# Mutating a nanobody against a YafY family regulator

The target is a YafY family transcriptional regulator from Alphaproteobacteria.

Target sequence: MPLRRADRLFDILRLLRAAPGPVTAGELAEALEVTPRTIYRDMAALQGRRIPIEGAAGIGYVLRRGFDLPPLMFTEDEAEAIAVAMRLLARTGDTGLQKAADGVLSKLTLVVPDLLHGTLTSAVVYVSKAGAPVPEQRDLPSTVRHAIRGTRKMRIAYQDGEGTRTLRVIQPFAVEYYVEATLVCAWCELRNDIRHFRTDRIVAAEVLDETFAMPEAVIAEWAAAHDDR

Starting nanobody, numbered sequentially along the chain: QVQLQESGGGLVQAGGSLRLSCTTSGLTSRINDLSWFRQAPGEEREFVGAIGFRRGSTDYADSVKGRFTISRDNAKNTFYLQMNSLKTEDTAVYYCAALTYDGSYRASDYDYWGQGTQVTVSS

This is the structural model for those sequences.
């Protein structure tokens, strides 16, 4: 039974990955029960998709090391979007997300074709940190994200613009990232309302053992008012 | 990006009532509360009261509790200050204001301001 072309292309990559050295078109044709002419066409298609196969028809083909099957098939624009997004995290004041972004880029560079490495590391994409928010406590953004994930209350000491502090018990449900500010969105038990707290004004924070249940309708109403339109 | 405009000020006798209005327009998605402040001649702006933008919770300065009430009409993008039992010390320019981030009820925390409306309470 002849292989469908999509299945055959993946089997070519599997055979090249498993081989100890170059594999000829004749060897691939025999293994996949097609003609060598079919293999030449398939190689052109794979190379046209920027899969890093080295070699030629009479010499043999080698898949460059570090490329796993099936390949992630990003366009150049998609790779650029990832690179821009990861660099934009430098503006969040969330060092935990910044470290995670470095990890994402490192992992992608290991598993995507070499032709995308320049796009992922491109110097032509620059993100200024000017005016970016800096949280008062280094670990605060990560602590907030964990409290949200676990639906845990927090006790915070919140400082207004003139330095006056208040103690709040909050039920955090979201983080908002703006150019000039990072906000913790929470029900505030002092104000009995949904409030947005600047991370650079939270001078102390503690995750409490108490959990909360925010009604889905309240969160949905809040989200609808925050849609960017 | 938020515009605020007060109306309804004027002259009223002590013991009387007056209702101020504040219309809001523009990008309101980040507003935490809508508040009234007042400023008498030679004094700093003083907090009068606030209404939470999402759930309508209210809070008032001690000097006006029981006499002033804040309400809101979402359909008209308008909130109100109903002032009852007015005293001569309530004479001031009244401002509406919007707070985008949580804070204390200090004027320095408020990002957007109306132009103000004069309230004069005569004895």
């Amino acid at each position: 039974m002849p292989l469908r072309r999509a299945d055959r292309l993946f089997d070519i990559l599997r055979l090249l990955r498993a081989a100890p050295g170059p594999v000829t078109a004749g060897e691939l044709a025999e293994a996949l029960e097609v003609t060598p002419r079919t293999i030449y066409r398939d190689m052109a298609a794979l190379q046209g998709r920027r899969i890093p196969i080295e070699g030629a028809a009479g010499i043999g083909y080698v898949l460059r090391r570090g490329f796993d099957l099936p390949p992630l098939m990003f366009t150049e624009d998609e790779a650029e979007a990832i690179a821009v997004a990861m660099r934009l995290l430098a503006r969040t004041g969330d060092t935990g997300l910044q470290k995670a972004a470095d990890g994402v880029l490192s992992k992608l560079t290991l598993v995507v074709p070499d032709l995308l490495h320049g796009t992922l590391t491109s110097a032509v994409v620059y993100v200024s940190k000017a005016g970016a928010p800096v949280p008062e406590q280094r670990d605060l953004p990560s602590t907030v994200r964990h409290a949200i994930r676990g639906t845990r209350k927090m006790r915070i000491a919140y400082q207004d613009g003139e330095g006056t502090r208040t103690l709040r018990v909050i039920q955090p449900f979201a983080v908002e990232y703006y150019v000039e500010a990072t906000l913790v969105c929470a029900w505030c038990e002092l104000r009995n309302d949904i409030r947005h707290f600047r991370t650079d004004r939270i001078v102390a924070a503690e995750v409490l053992d108490e959990t909360f249940a925010m009604p889905e309708a309240v969160i949905a109403e809040w989200a609808a008012a925050h849609d960017d339109r | 990006q938020v515009q605020l405009q007060e109306s309804g000020g004027g002259l009223v006798q002590a013991g009387g009532s007056l209702r101020l209005s504040c219309t809001t327009s523009g990008l309101t998605s980040r507003i935490n509360d809508l508040s009234w402040f007042r400023q008498a001649p030679g004094e700093e702006r003083e907090f009068v009261g606030a209404i939470g933008f999402r759930r309508g919770s209210t809070d008032y300065a001690d000097s006006v509790k029981g006499r002033f009430t804040i309400s809101r009409d979402n359909a008209k993008n308008t909130f109100y200050l109903q002032m009852n039992s007015l005293k001569t010390e309530d004479t001031a320019v009244y401002y509406c204001a919007a707070l985008t981030y949580d804070g204390s009820y200090r004027a320095s925390d408020y990002d957007y301001w109306g132009q103000g409306t004069q309230v004069t309470v005569s004895s």

Every structure and binding effect here is predicted, not measured.

## Arginine 55 to proline, threonine 100 to isoleucine, aspartate 102 to arginine

The binder's Arg55 forms a salt bridge with target Glu221, Thr100 grazes target His196, and Asp102 pairs with target Arg168 and Arg195. (Throughout, residues numbered 158 and above are the target's, and lower ones the binder's.) Are these mutations expected to enhance or reduce affinity?

They are expected to reduce it sharply, and the candidate cannot be placed reliably. Putting arginine among arginines plausibly causes repulsion, though the other mutations may contribute.

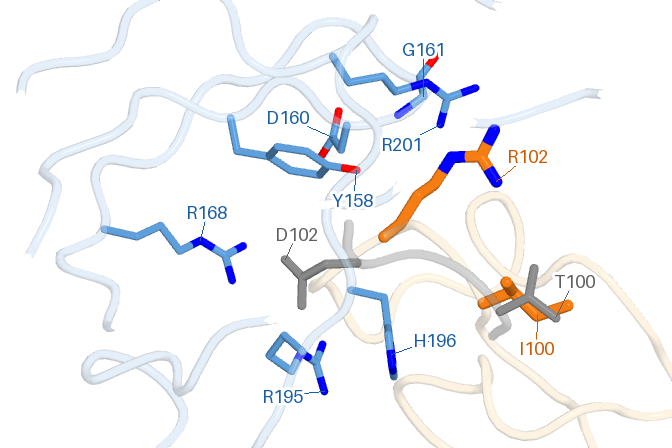
Aspartate 102 to arginine and threonine 100 to isoleucine near Arg168, Arg195 and His196, with old side chains gray, new ones orange and target residues blue. These views use one predicted model apiece and draw its polar contacts as dashes; the text counts only contacts that most of the models share.

## Aspartate 33 to tryptophan

Asp33 forms a salt bridge with Arg195. What is the predicted consequence of tryptophan here?

Decline, and a steep one. No dependable binding arrangement emerges, probably because a bulky ring replaces a charge partner for Arg195.

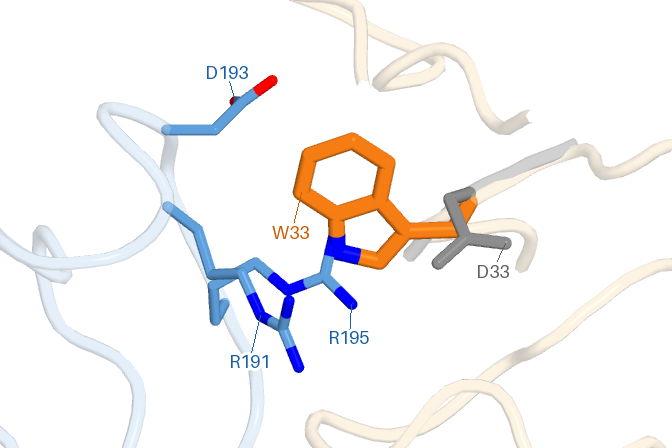
Aspartate 33 to tryptophan, overlaid on the earlier design's pose, beside target Arg191, Asp193 and Arg195.

## Phenylalanine 53 to tyrosine, serine 104 to aspartate, tyrosine 105 to tryptophan

Phe53 brushes Asp193, while Ser104 hydrogen-bonds to Asp160 and Tyr105 to Arg191. Would binding suffer with all three replaced?

Yes, predicted binding suffers. The candidate's placement is uncertain, so repulsion between the new aspartate and Asp160 is only one possible cause.

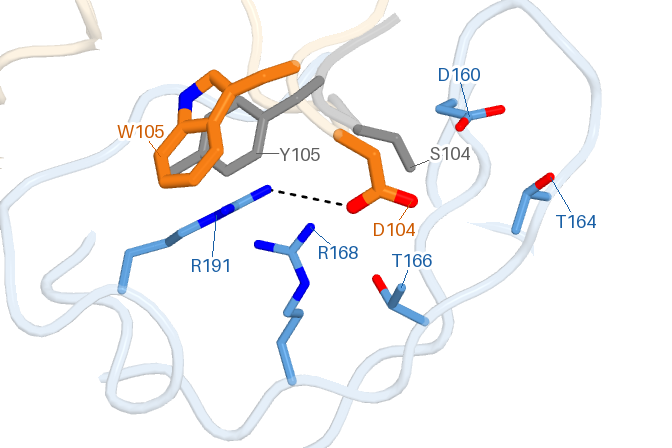
Serine 104 to aspartate and tyrosine 105 to tryptophan near target Asp160 and Arg191.

## Asparagine 32 to tyrosine, glycine 52 to glutamate

Asn32 rests against Arg195 and His196, hydrogen-bonding to the latter's backbone, and Gly52 skims Asp193. Would you expect this pair of mutations to destabilise the complex?

No, its modelled stability stays about the same. Tyr32 still hydrogen-bonds to His196, and Glu52 just reaches Arg191. Arg54 gains a salt bridge while Arg30 and Asp33 lose theirs, so the effects may cancel. Neither mutation is kept.

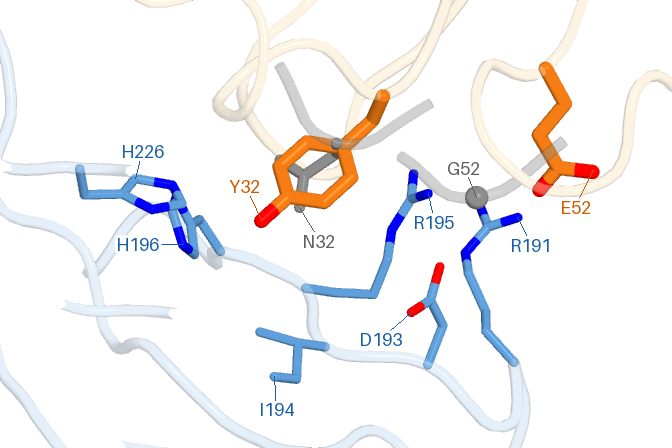
Asparagine 32 to tyrosine and glycine 52 to glutamate near target Arg191, Arg195 and His196.

## Serine 29 to glycine

Ser29, in the CDR1 loop, only lightly contacts His196, Ala225 and His226. Is glycine here worth keeping?

Yes, predicted binding improves. Gly29 makes the same faint contacts, and Gly103 gains a backbone hydrogen bond to Arg168. The local contacts don't explain the gain, though extra flexibility may help. This candidate becomes the parent sequence, the base for further mutations.

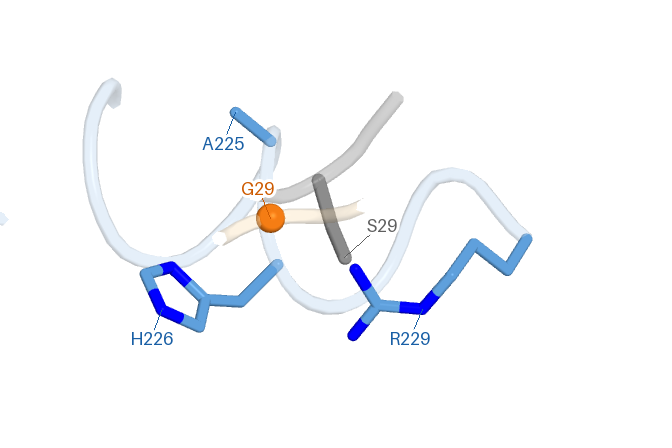
Serine 29 to glycine near target Ala225, His226 and Arg229.

## Asparagine 32 to phenylalanine

Asn32 still lies against Arg195 and bonds to the His196 backbone. What does phenylalanine do to affinity?

It lowers predicted affinity. Phe32 finds no consistent contact, and Arg55 loses its hold on Trp187 and Asp193. Unlike asparagine or tyrosine, phenylalanine has no polar group to offer His196, which may be what matters.

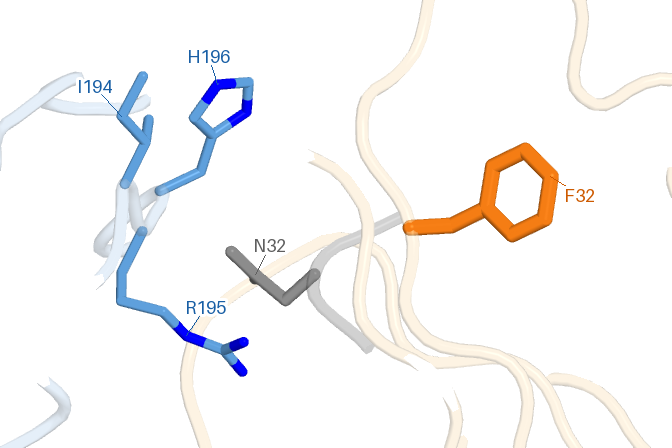
Asparagine 32 to phenylalanine beside target Ile194, Arg195 and His196.

## Serine 57 to asparagine

In the parent sequence, Ser57 of CDR2 hydrogen-bonds to Asp193 through both backbone and side chain. Should asparagine enhance affinity or reduce it?

It is expected to reduce it. Asn57 bonds to the backbone of Asn192 instead, suggesting that the smaller serine fits better against Asp193.

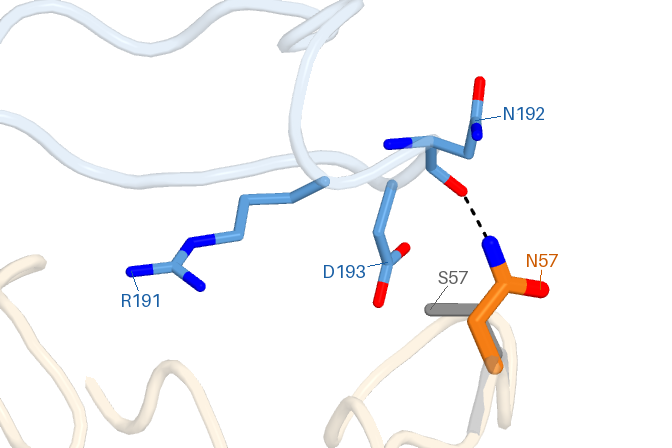
Serine 57 to asparagine beside target Arg191, Asn192 and Asp193.

## Tyrosine 105 to histidine

Tyr105, in CDR3, leans on Arg191. Which word describes histidine's computed effect on binding?

Decline. His105 hardly reaches Arg191, and Arg55 and Gly103 lose backbone hydrogen bonds. The smaller ring probably gives the arginine less surface to lie against.

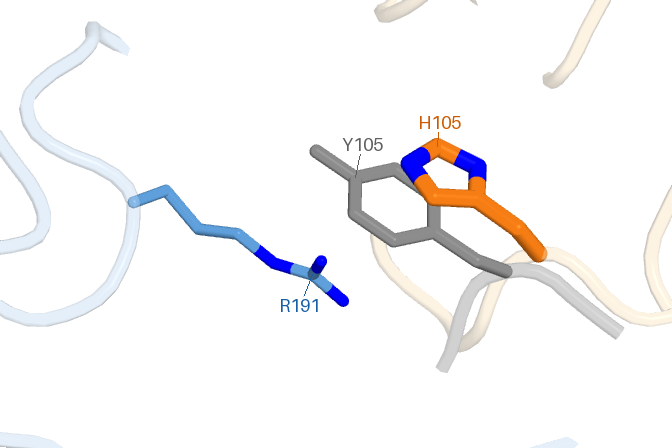
Tyrosine 105 to histidine beside target Arg191.

## Asparagine 32 to aspartate, glycine 103 to serine

Asn32 is a neutral neighbour of Arg195 and His196, and the Gly103 backbone bonds to Arg168 and Arg191. Would these mutations hurt binding?

No, binding is predicted to improve. Asp32 keeps asparagine's contacts, adding a salt bridge with Arg195 and further hydrogen bonds to Arg195 and His196. Ser103 retains only the bond to Arg191. A negative charge in an almost unchanged shape is the likely benefit, although neither mutation is tested alone. Both enter the parent sequence.

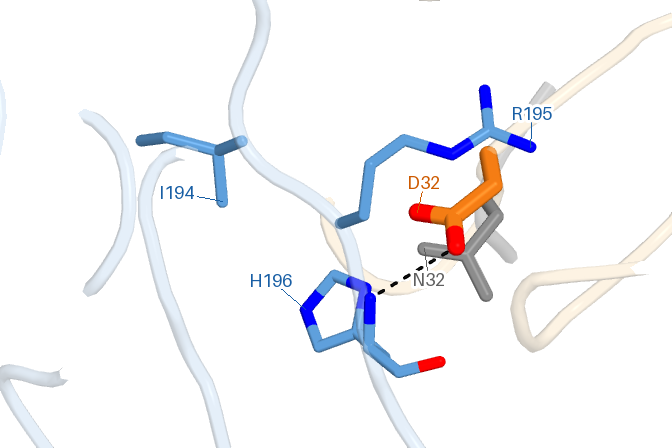
Asparagine 32 to aspartate beside target Ile194, Arg195 and His196.

## Arginine 55 to serine

Arg55 now lies against Trp187 and Asp193. Would you expect shortening it to serine to destabilise the complex?

No, predicted stability holds steady. Ser55 gives up Trp187 but hydrogen-bonds to Asp193, apparently an even trade. The parent sequence is unchanged.

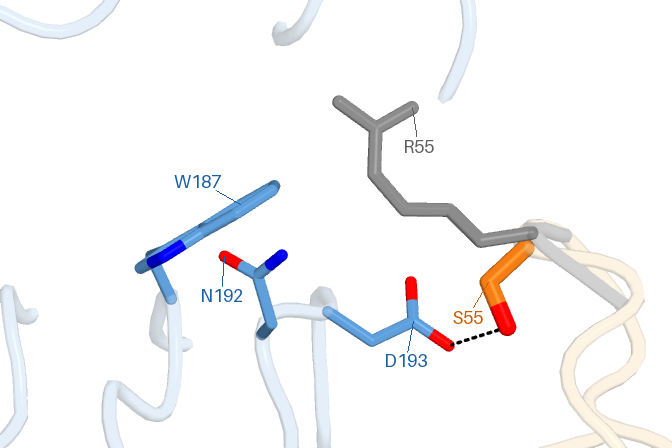
Arginine 55 to serine near target Trp187, Asn192 and Asp193.

## Arginine 54 to serine, aspartate 102 to histidine

Arg54 pairs with Asp193 and bonds to the Ile194 backbone, while Asp102 forms salt bridges with Arg168, Arg191 and Arg195. Are these mutations worth adopting?

No, predicted binding falls a long way. Ser54 keeps only a contact with Ile194. His102 preserves the backbone bonds and hydrogen-bonds to Arg168 and Arg195, but the salt bridges at both positions vanish. Lost charge pairing probably explains the drop, with each position's share unknown.

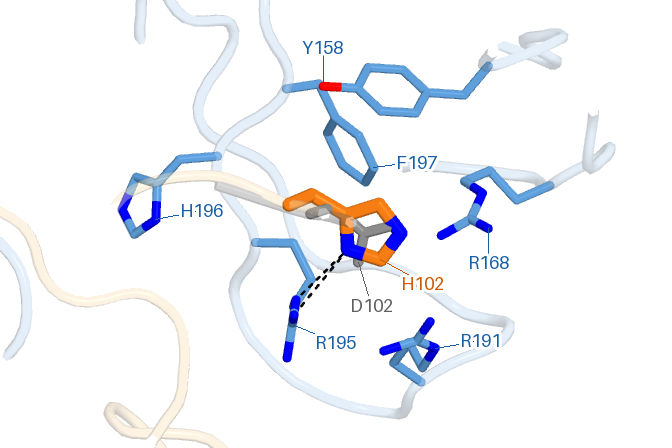
Aspartate 102 to histidine among target Tyr158, Arg168, Arg191 and Arg195.

## Threonine 28 to glutamate, arginine 30 to proline, serine 108 to glycine

Thr28 grazes Ala225, Arg30 contacts Tyr178, Leu183 and His196, and Ser108 hydrogen-bonds to Glu162. What does this combination do to affinity?

Nothing meaningful, by prediction. Glu28 stays peripheral and Gly108 lets go of Glu162. Pro30 still sits against Tyr178, Leu183 and His196, hinting that packing matters more than charge there. The candidate is set aside.

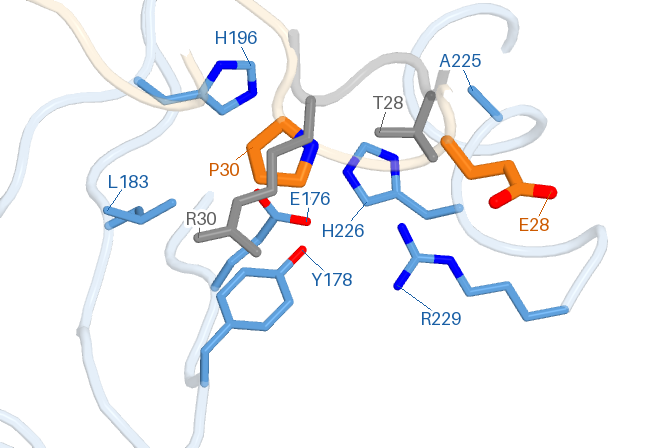
Arginine 30 to proline and threonine 28 to glutamate near target Tyr178, Leu183 and Ala225.

## Threonine 28 to isoleucine, arginine 55 to serine, arginine 106 to serine

Thr28 brushes Ala225, and Arg55 rests on Trp187 and Asp193. Arg106 pairs with Asp160 and contacts Glu162 and Thr164. Would binding suffer from these replacements?

No, modelled binding improves. Ser106 hydrogen-bonds to Asp160 and Glu162, Ser55 stays against Asp193, and Ile28 has no lasting contact. Nearby, Ser104 gains a backbone bond to Asp160 and Leu27 meets Asp228. A smaller residue 106 may help CDR3 settle, but the credit belongs to the set, and all three are carried forward.

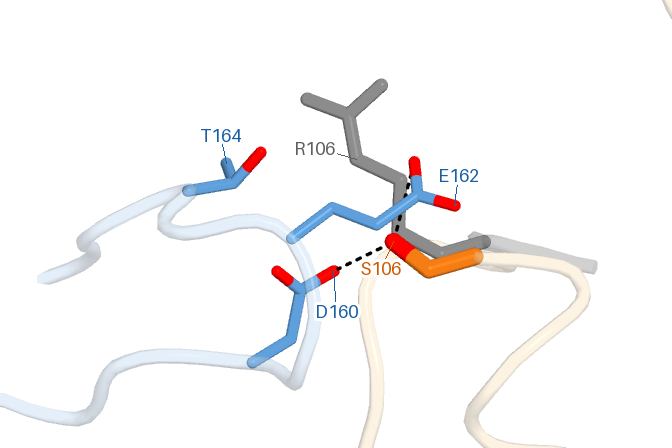
Arginine 106 to serine beside target Asp160, Glu162 and Thr164.

## Tyrosine 101 to phenylalanine, serine 106 to arginine, aspartate 109 to tyrosine

Tyr101 touches His196 and hydrogen-bonds to Arg198, Ser106 bonds to Asp160 and Glu162, and Asp109 pairs with Arg201. Is this candidate likely to form a less stable complex?

Yes, it is predicted to be far less stable. Phe101 lies against Arg198 and Arg201 without a hydrogen bond, Arg106 finds no regular partner, and Tyr109 only skims Glu162. The combined loss of polar contacts along CDR3 is the probable cause.

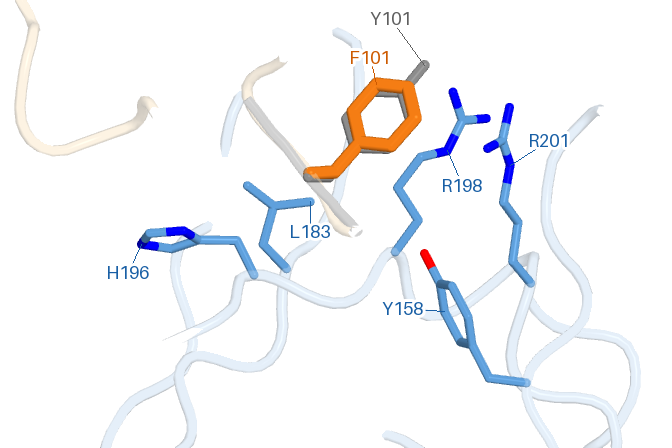
Tyrosine 101 to phenylalanine near target His196, Arg198 and Arg201.

## Aspartate 32 to arginine, tyrosine 105 to phenylalanine

Asp32 pairs with Arg195 and hydrogen-bonds to His196, while Tyr105 now hydrogen-bonds to Arg191. Are these mutations expected to be affinity-enhancing or affinity-reducing?

They are expected to be reducing. Arg32 merely rests on His196, and Phe105 scarcely meets Arg191. Either a positive charge beside Arg195 or the missing hydroxyl could be responsible, and neither mutation is kept.

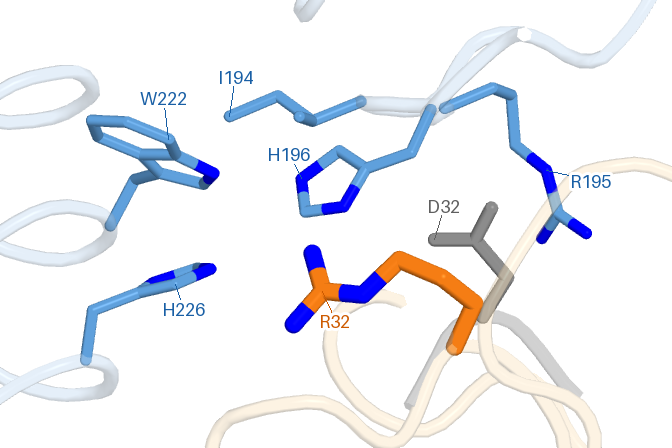
Aspartate 32 to arginine near target Arg195, His196 and Trp222.

## What this target wants

The best design combines threonine 28 to isoleucine, serine 29 to glycine, asparagine 32 to aspartate, arginine 55 to serine, glycine 103 to serine and arginine 106 to serine. It is predicted to bind far better than the starting nanobody, with a confidently modelled interface.

Final sequence: QVQLQESGGGLVQAGGSLRLSCTTSGLIGRIDDLSWFRQAPGEEREFVGAIGFRSGSTDYADSVKGRFTISRDNAKNTFYLQMNSLKTEDTAVYYCAALTYDSSYSASDYDYWGQGTQVTVSS

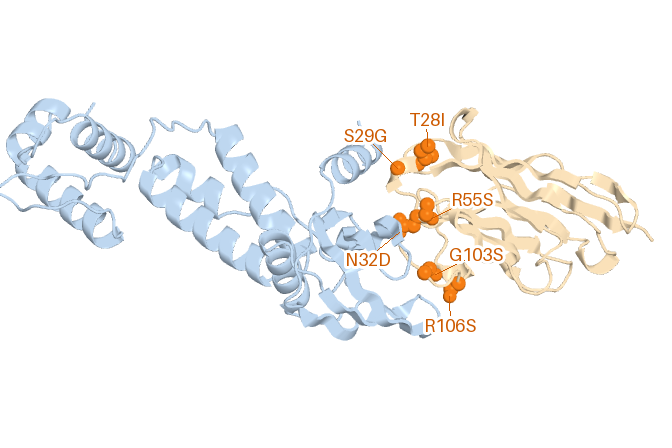
The final complex, with the target pale blue, the binder pale orange and side chains that differ from the start as orange spheres.

Above all, the predictions favor acidic side chains facing the target's arginine-rich strands. The binder's Asp32 and Asp33 pair with target Arg195, and Asp102 engages Arg168, Arg191 and Arg195 while bonding backbone to backbone with His196. Binder Arg54 and Asp109 extend the charge matching to target Asp193 and Arg201, respectively.

Around that core, they favor tyrosines at 101 and 105, whose rings and hydroxyls suit target Arg198 and Arg191. Small residues fare well elsewhere: glycine at 29, serine at 57 and, alongside other mutations, serine at 106 by the target's acidic Asp160 and Glu162. Positions 28, 30 and 108 appear more tolerant, and 55 accepts serine.

The predictions argue against phenylalanine at 32, tryptophan at 33, asparagine at 57 and histidine at 105. More broadly, they argue against giving up these interface aspartates, since every candidate that replaces one fares worse.